The target is a cysteine-rich CPCC protein from Gammaproteobacteria.

Target sequence: METCACCGFNTIGEKGCYEICDICYWEDDNVQEADPWFPGGANSPSLYQAQLNFQKFGAMEERFTSNVREPNAEDKRNPKWRSLSVEDKSYCTTPSEIEKVWGTSHSTSYNYWERNA

Starting nanobody, numbered sequentially rather than by an antibody scheme: QVQLVESGGGLVQAGDSLRLSCAASGRTITTGYMGWFRQALGKEREFVAVIDLDDGSTYYTDSVKGRFTISRDNAKNTVYLQMNSLKPEDTAVYYCARVSRSFDYKYDWESKVGYWGQGTQVTVSS

A model of the two together, with the target as the first chain:
């Protein structure tokens, strides 16, 4: 299982395939993960805003609070995952590079929590 | 890993009906968009129908509107395409697919598909 970029739980079966996280309802979108401040991809909010929404409402958007489930004892959070901070904004990928990775399955190259490790 | 398996295709006469099924395995799929696409011999793959599994909303390409109905059975993890009043122009390989919520059939939609099925042949003779 792969890591959901919005909530850090390992709820995604395959990256780049538009799977939706059961816990926070974020749709896995490589473009929004490569540019975490980009709104209006597969998800209306940007990844950064979705993380704030999850902390506040328990879902990536308030309108999806009835579609999500609480994490339970069997859910695993990736210990390397962290929420975004404003310092991460300086590492955004250019639009042309984002388009080249659009639709690429199995790629984790744009996991922001791994870029500067 | 999710597998999508289409079934229900075959050879029929113009005016007949067929129901295609798309069974998902590996993960239960009860959210997001699922769609049907088709590819006629020598042509590019084209959009047919999409369903939003969250609220049941549906959208169809103009040439099938009123004749085809996309539906779902969440208990069976299956999406259907009911095809009525079939025409020779409907002859194609039909594919089930998982699509992004940002899918728009008028734009570069191929990048918005996550999973494809293997396809099922539908042949409509005149």
């Amino acid at each position: 299982m792969e890591t959901c970029a919005c909530c850090g739980f390992n709820t995604i079966g395959e990256k780049g395939c538009y799977e939706i996280c059961d816990i926070c309802y974020w749709e896995d979108d490589n473009v929004q993960e490569a540019d975490p401040w980009f709104p209006g991809g597969a998800n209306s909010p940007s990844l950064y805003q979705a993380q704030l929404n999850f902390q506040k409402f328990g879902a990536m958007e308030e309108r999806f609070t009835s579609n999500v489930r609480e994490p339970n004892a069997e859910d695993k959070r990736n210990p390397k995952w962290r929420s975004l901070s404003v310092e991460d904004k300086s590492y955004c990928t250019t639009p042309s590079e984002i388009e080249k990775v659009w639709g690429t399955s199995h790629s984790t190259s744009y996991n922001y929590w791994e870029r500067n490790a | 890993q999710v597998q999508l398996v289409e079934s229900g295709g075959g050879l029929v006469q113009a005016g007949d009906s067929l129901r295609l099924s798309c069974a998902a395995s590996g993960r239960t799929i009860t959210t997001g968009y699922m769609g049907w696409f088709r590819q006629a011999l020598g042509k590019e793959r084209e959009f047919v129908a999409v369903i939003d599994l969250d609220d049941g909303s549906t959208y169809y390409t103009d040439s099938v509107k009123g004749r085809f109905t996309i539906s779902r059975d969440n208990a069976k993890n299956t999406v259907y395409l009911q095809m009525n009043s079939l025409k020779p122009e409907d002859t194609a390989v039909y594919y089930c697919a998982r699509v992004s919520r940002s899918f728009d059939y008028k734009y570069d939609w191929e990048s918005k598909v996550g999973y494809w099925g293997q396809g099922t042949q539908v042949t409509v003779s005149s």

All structures and outcomes below are computed predictions, not measurements.

Round 1 makes S100W/R101L/K112T in the nanobody's CDR3, and the predicted verdict is a large loss of binding. The variant has no reliable pose to inspect. In the starting design, S100 hydrogen-bonds to target E27, while R101 forms a salt bridge with E27 and hydrogen-bonds to target N43 and the Y25 backbone. Removing those polar side chains is a plausible cause, though the edits can't be separated. The start remains the working design.

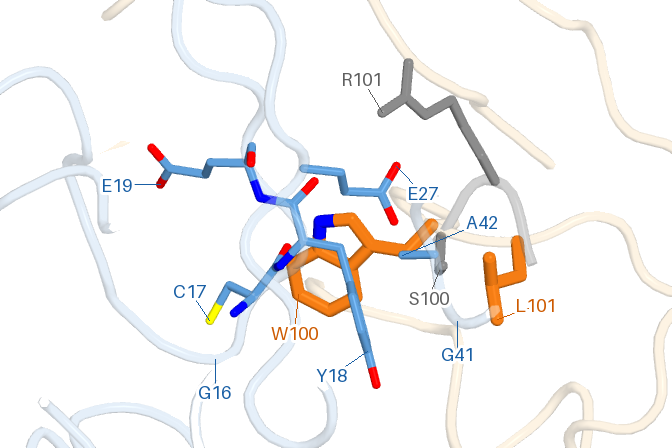
S100W and R101L laid onto the earlier pose near target Y18, E27 and A42, with old side chains gray, new ones orange and target residues blue. Dashes in these pictures mark polar contacts in a single prediction; only those that persist from model to model count as bonds in the text.

Round 2 is R98N/S111D/G114W, also in CDR3, and predicted affinity falls far below the working design's. Originally, R98 hydrogen-bonds to the backbone of target Y18, S111 bonds to Y18 through its own backbone, and G114 just grazes target C17 and Y18. A shorter reach, an added negative charge or a bulky ring could each hurt, but no dependable pose emerges to say which.

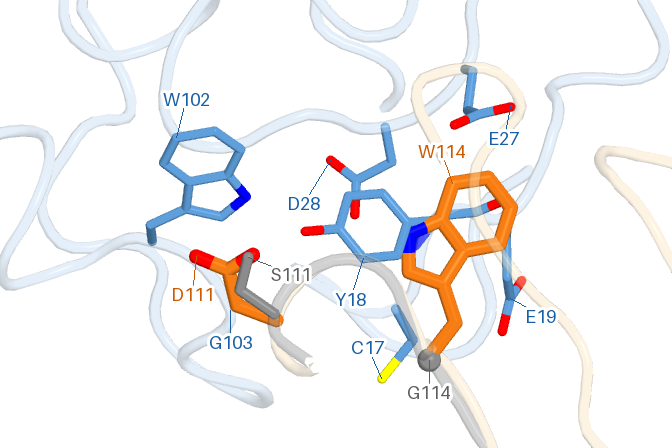
G114W and S111D laid onto the earlier pose near target C17, Y18 and W102.

Round 3 tries R98K alone, and here predicted binding holds steady. Lysine makes the same hydrogen bond to the target's Y18 backbone, so a long, positive donor seems to be enough. With nothing gained, R98 stays.

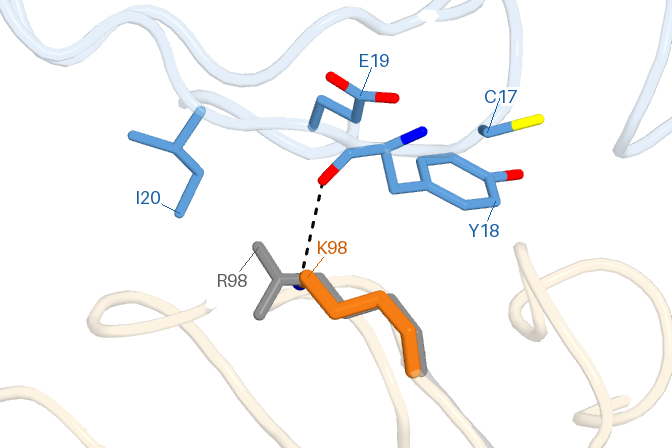
R98K beside target C17, Y18, E19 and I20.

Round 4 combines R27Y in CDR1 with S100M/R101F, and by the model's reckoning this is a far weaker binder. The nanobody's R27 normally pairs with target E19, as R101 does with target E27. Aromatic rings can't supply either salt bridge, and methionine lacks serine's hydroxyl. That may explain why the variant can't be placed with confidence.

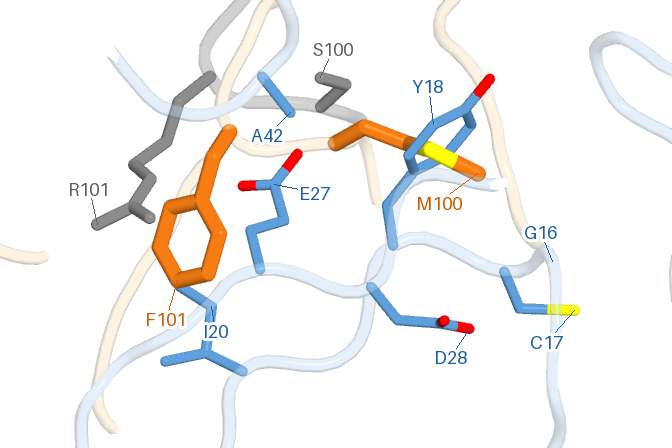
R101F and S100M laid onto the earlier pose near target Y18, I20 and E27.

Round 5 is V113F in CDR3, and this sequence is predicted to bind more loosely. Valine only brushes target Y18, and the phenylalanine version gives no trustworthy pose. The contacts don't explain the loss, and V113 stays.

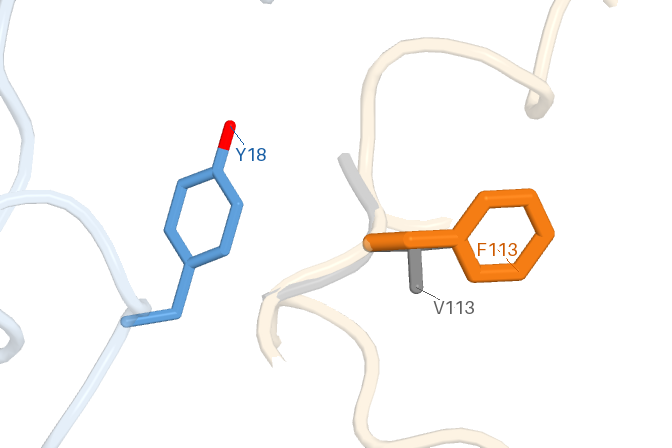
V113F beside target Y18.

Round 6 introduces K112R, and the predicted verdict is no real change. Lysine hardly reaches target Y18, whereas arginine forms a salt bridge with target D29 and rests against W102. Elsewhere, the nanobody's R27 gains contact with target G13 and its T31 loses contact with Y25. New contacts evidently need not add up to a gain, and the edit is dropped.

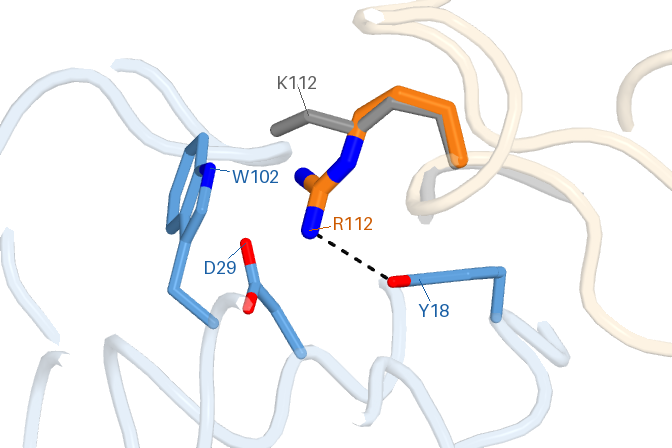
K112R with target Y18, D29 and W102.

Round 7 moves next door with S111R, and predicted affinity improves over the working design. The backbone hydrogen bond to target Y18 survives, while the longer side chain reaches a target helix, pairing with E99 and lying against W102. Arginine likely suits this spot because it offers both a charge for the carboxylate and a broad surface for the ring. S111R joins the working design.

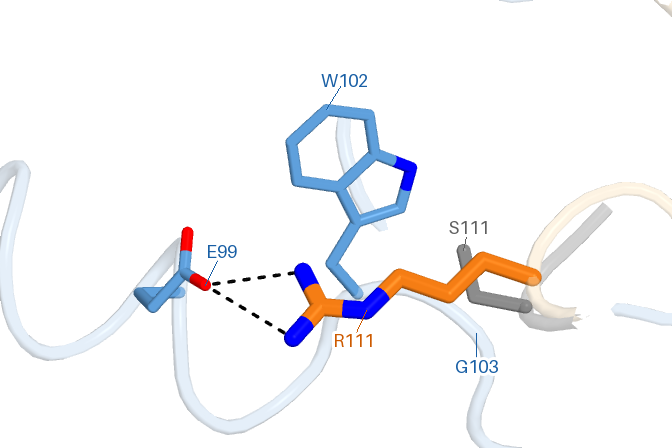
S111R with target E99, W102 and G103.

Round 8 tests R27L, which here lowers predicted binding. The CDR1 arginine hydrogen-bonds to the backbone of target T11, touches G13 and forms a salt bridge with E19. Leucine only leans on E19, and a nonpolar contact appears to be a poor substitute for that charge pairing. R27 stays.

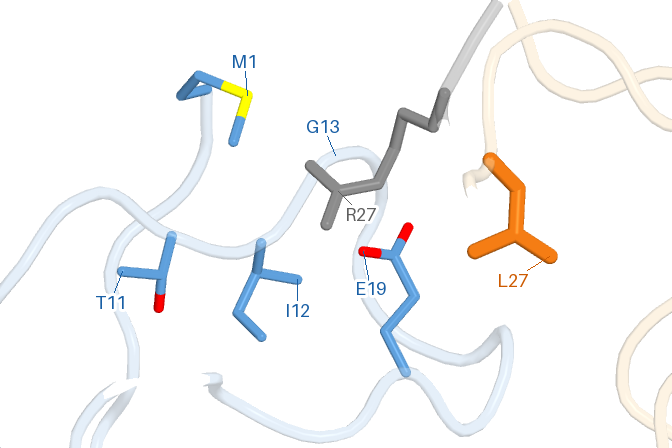
R27L near target T11, G13 and E19.

Round 9 is R98L, and the model rates it a weaker binder than the working design. Leucine sits against target Y18 but can't hydrogen-bond to its backbone. Small gains elsewhere, nanobody T31 touching target I20 and nanobody Y115 bonding to target E19, don't compensate. Since lysine was tolerated, position 98 probably needs a long donor, a positive charge or both.

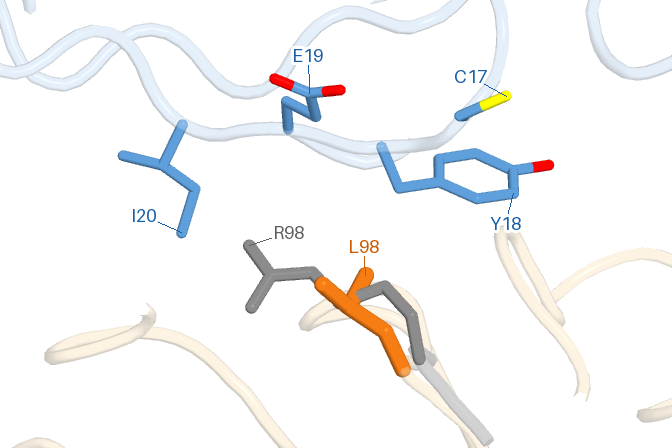
R98L beside target C17, Y18, E19 and I20.

Round 10 brings in S100L/R101M/S102Q, and the sequence is expected to bind far more loosely. No convincing pose is found. The nanobody's S102 was only skimming target G41 and A42, so the likelier trouble is that S100 and R101 again give up their side-chain bonds to target E27. The three edits arrive together, so that remains an inference.

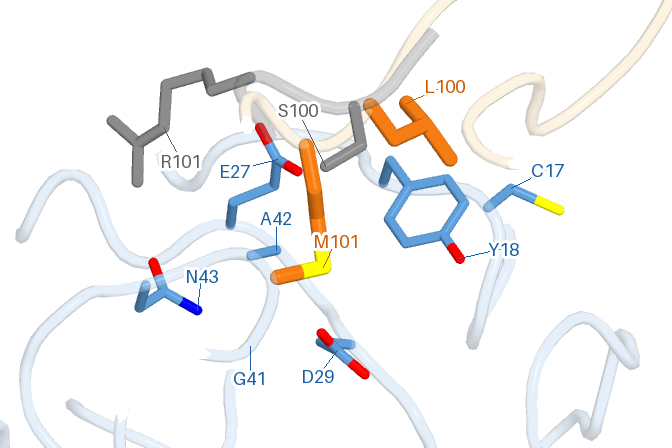
R101M and S100L laid onto the earlier pose near target Y18, E27 and N43.

Round 11 introduces D54Y/R111F/G114W, and the predicted verdict is a severe impairment. It replaces the CDR2 aspartate that hydrogen-bonds to target Y25, removes the charge that pairs with target E99, and puts a large ring where glycine sat near target C17 and Y18. The pose is too uncertain to apportion blame, and none of the edits is kept.

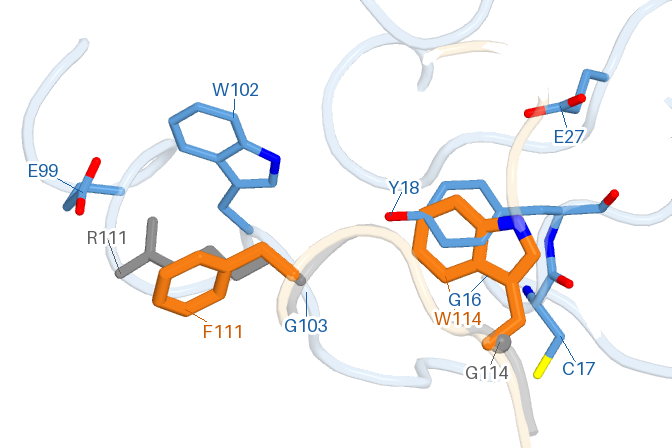
G114W and R111F laid onto the earlier pose near target Y18, E99 and W102.

Round 12 tries K112W, and predicted affinity rises above the working design's. Where lysine only grazes target Y18 and W102, tryptophan packs against both and against G41. The nanobody's S102 also gains a hydrogen bond to the G41 backbone. Given that arginine made no difference here, filling the space between the target's aromatic residues seems more useful than adding a salt bridge. K112W is carried forward.

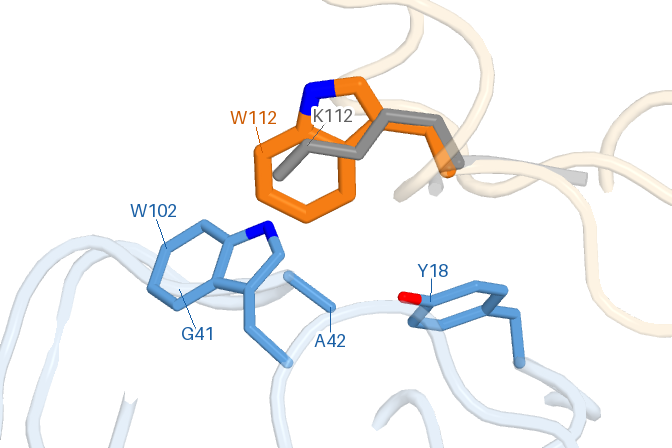
K112W among target Y18, G41, A42 and W102.

Round 13 makes T31R in CDR1, and here predicted binding goes up. Threonine scarcely reaches target I20 and D22. Arginine lies along I20 and Y25, forms a salt bridge with D22 and hydrogen-bonds to the backbone of target N67, so its length and charge both appear useful. The nanobody's R101 adjusts, giving up packing on I20 and Y25 and bonding to the target's A42 backbone. T31R enters the working design.

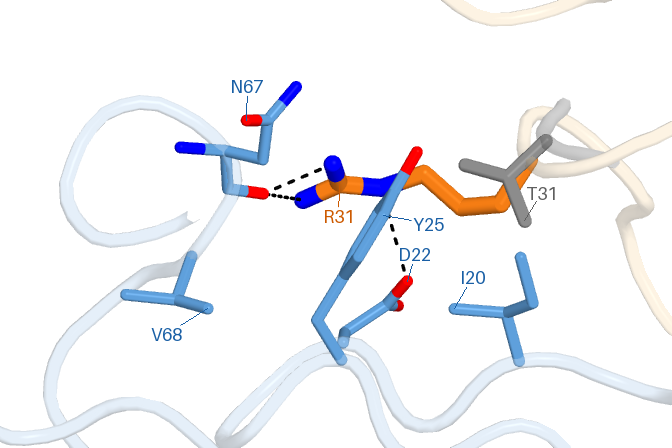
T31R with target I20, D22, Y25 and N67.

Round 14 is R27L/S102Q/G114Y, which the model reckons a far weaker binder. The pose shifts. Q102 keeps the bond to the target's G41 backbone and adds one to S44, while Y114 packs against target Y18 and E27 and hydrogen-bonds to E27. However, the nanobody's R98 and S100 lose their holds on Y18, S100 loses its bond to E27, and L27 can't form the salt bridge with target E19. The tyrosine may be displacing established contacts, but R27L was already harmful alone.

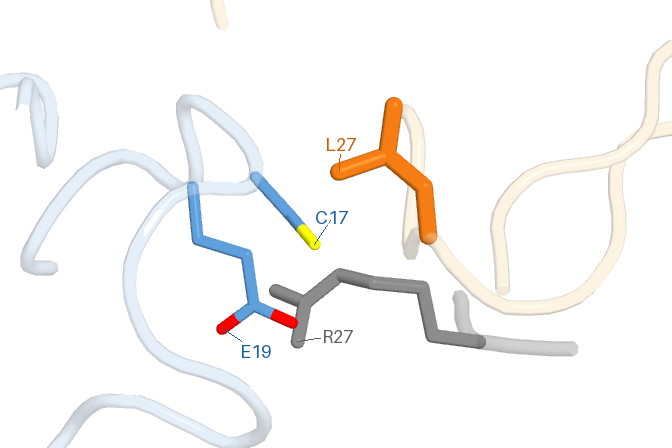
R27L near target C17 and E19, with the old binder laid onto the new pose.

Round 15 tries G114A, and this sequence is predicted to bind about as tightly as the working design. The added methyl group turns glancing contact with target C17 and Y18 into packing, and the nanobody's V113 backbone picks up a hydrogen bond to target H106. There seems to be room for alanine but no clear benefit, so glycine is retained.

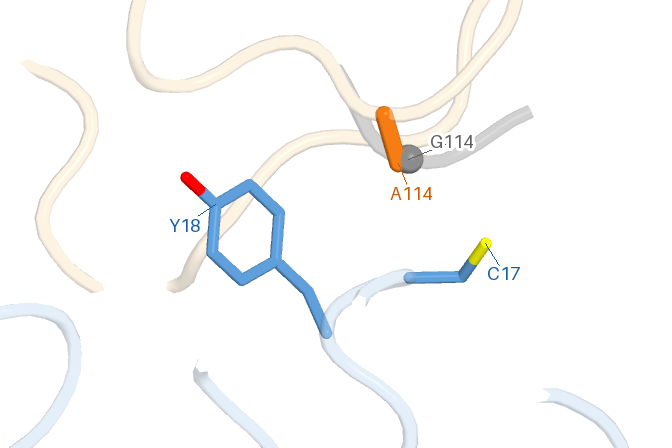
G114A against target C17 and Y18.

Round 16 introduces R101K, and the predicted verdict is a large drop in binding. Arginine forms a salt bridge with target E27, hydrogen-bonds to N43 and the backbones of Y25 and A42, and packs against E27 and F64. Lysine keeps only its own backbone's bond to E27 and settles against target I20. Because the charge is unchanged, the site apparently needs the reach and spread of donors that a guanidinium group provides. R101 stays.

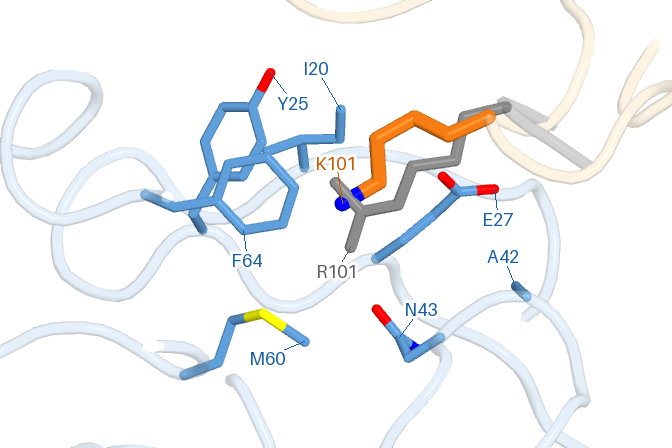
R101K near target I20, Y25, E27, A42, N43 and F64.

Round 17 is the reversion R111S, and predicted affinity declines from the working design. The backbone bond to target Y18 remains, but the E99 salt bridge and W102 packing disappear, and the nanobody's R101 regaining contact with target Y25 doesn't make up for them. R111 still contributes with W112 and R31 present, so it is kept.

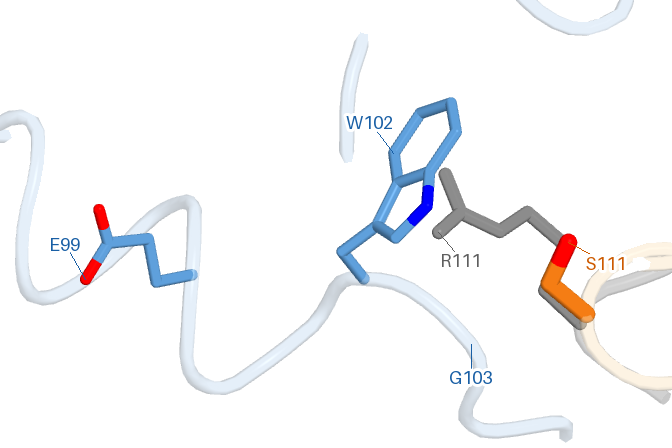
R111S near target E99, W102 and G103.

Round 18 combines D52N/D54E in CDR2 with G114A, and here predicted binding improves. Position 52 has no steady target contact in either form, E54 hydrogen-bonds to and packs against target Y25 just as aspartate did, and A114 again rests on target C17 and Y18. The nanobody's R31, R101 and S102 gain packing on target D22, Y25 and A42, respectively. Since G114A alone was neutral, the CDR2 edits presumably contribute, by themselves or with it, though their own contacts don't show how. All three are kept.

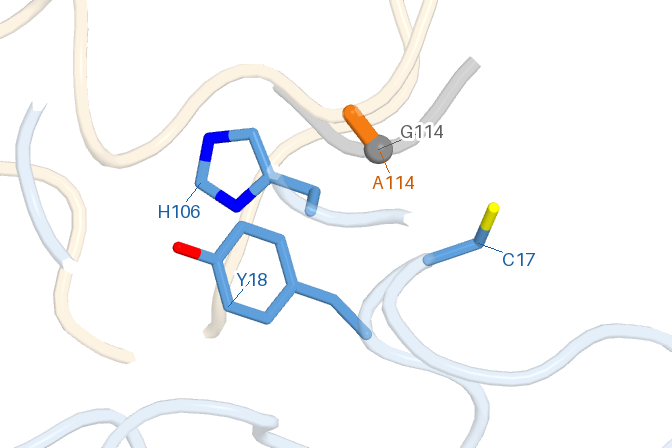
G114A with target C17, Y18 and H106.

The best design overall carries T31R/D52N/D54E/S111R/K112W/G114A. It has a confidently modelled interface and is predicted to bind far better than the start.

Final sequence: QVQLVESGGGLVQAGDSLRLSCAASGRTITRGYMGWFRQALGKEREFVAVINLEDGSTYYTDSVKGRFTISRDNAKNTVYLQMNSLKPEDTAVYYCARVSRSFDYKYDWERWVAYWGQGTQVTVSS

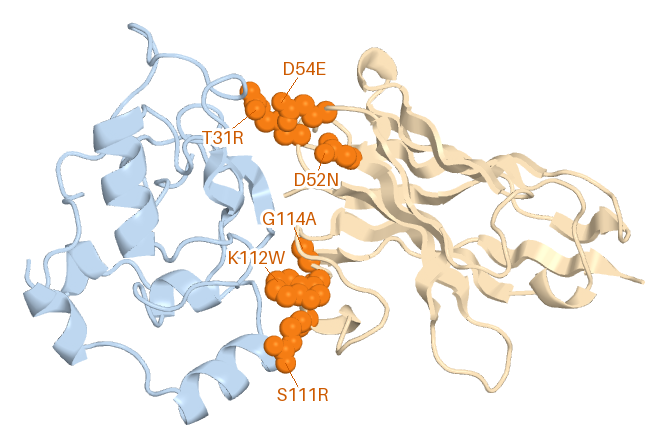
The whole final complex, with the target pale blue, the nanobody pale orange and the side chains that differ from the start as orange spheres.

For this target, the predictions favor arginines that meet its acidic residues and make further contacts nearby. The most sensitive is the nanobody's R101 at target E27 and N43, where even lysine falls well short. Nanobody R27 serves target E19, R31 serves D22 and the N67 backbone, and R111 serves E99 and W102.

Around target Y18, they favor arginine or lysine at nanobody position 98 to bond with the backbone, and tryptophan at 112 to pack toward target G41 and W102. Position 114 tolerates glycine or alanine. The best design also keeps S100 bonded to target E27, S102 bonded to the target's G41 and A42 backbones, and an acidic residue at 54 bonded to target Y25, though none of these was tested alone.

The predictions argue against leucine at nanobody positions 27 or 98, phenylalanine at 113 and any of the tested replacements for R101. Large aromatics at 114 and hydrophobic residues at 100 are also suspect, although they appeared only alongside other edits. Added bulk is favored where it reaches new target surface while leaving the polar bonds around Y18 and E27 intact.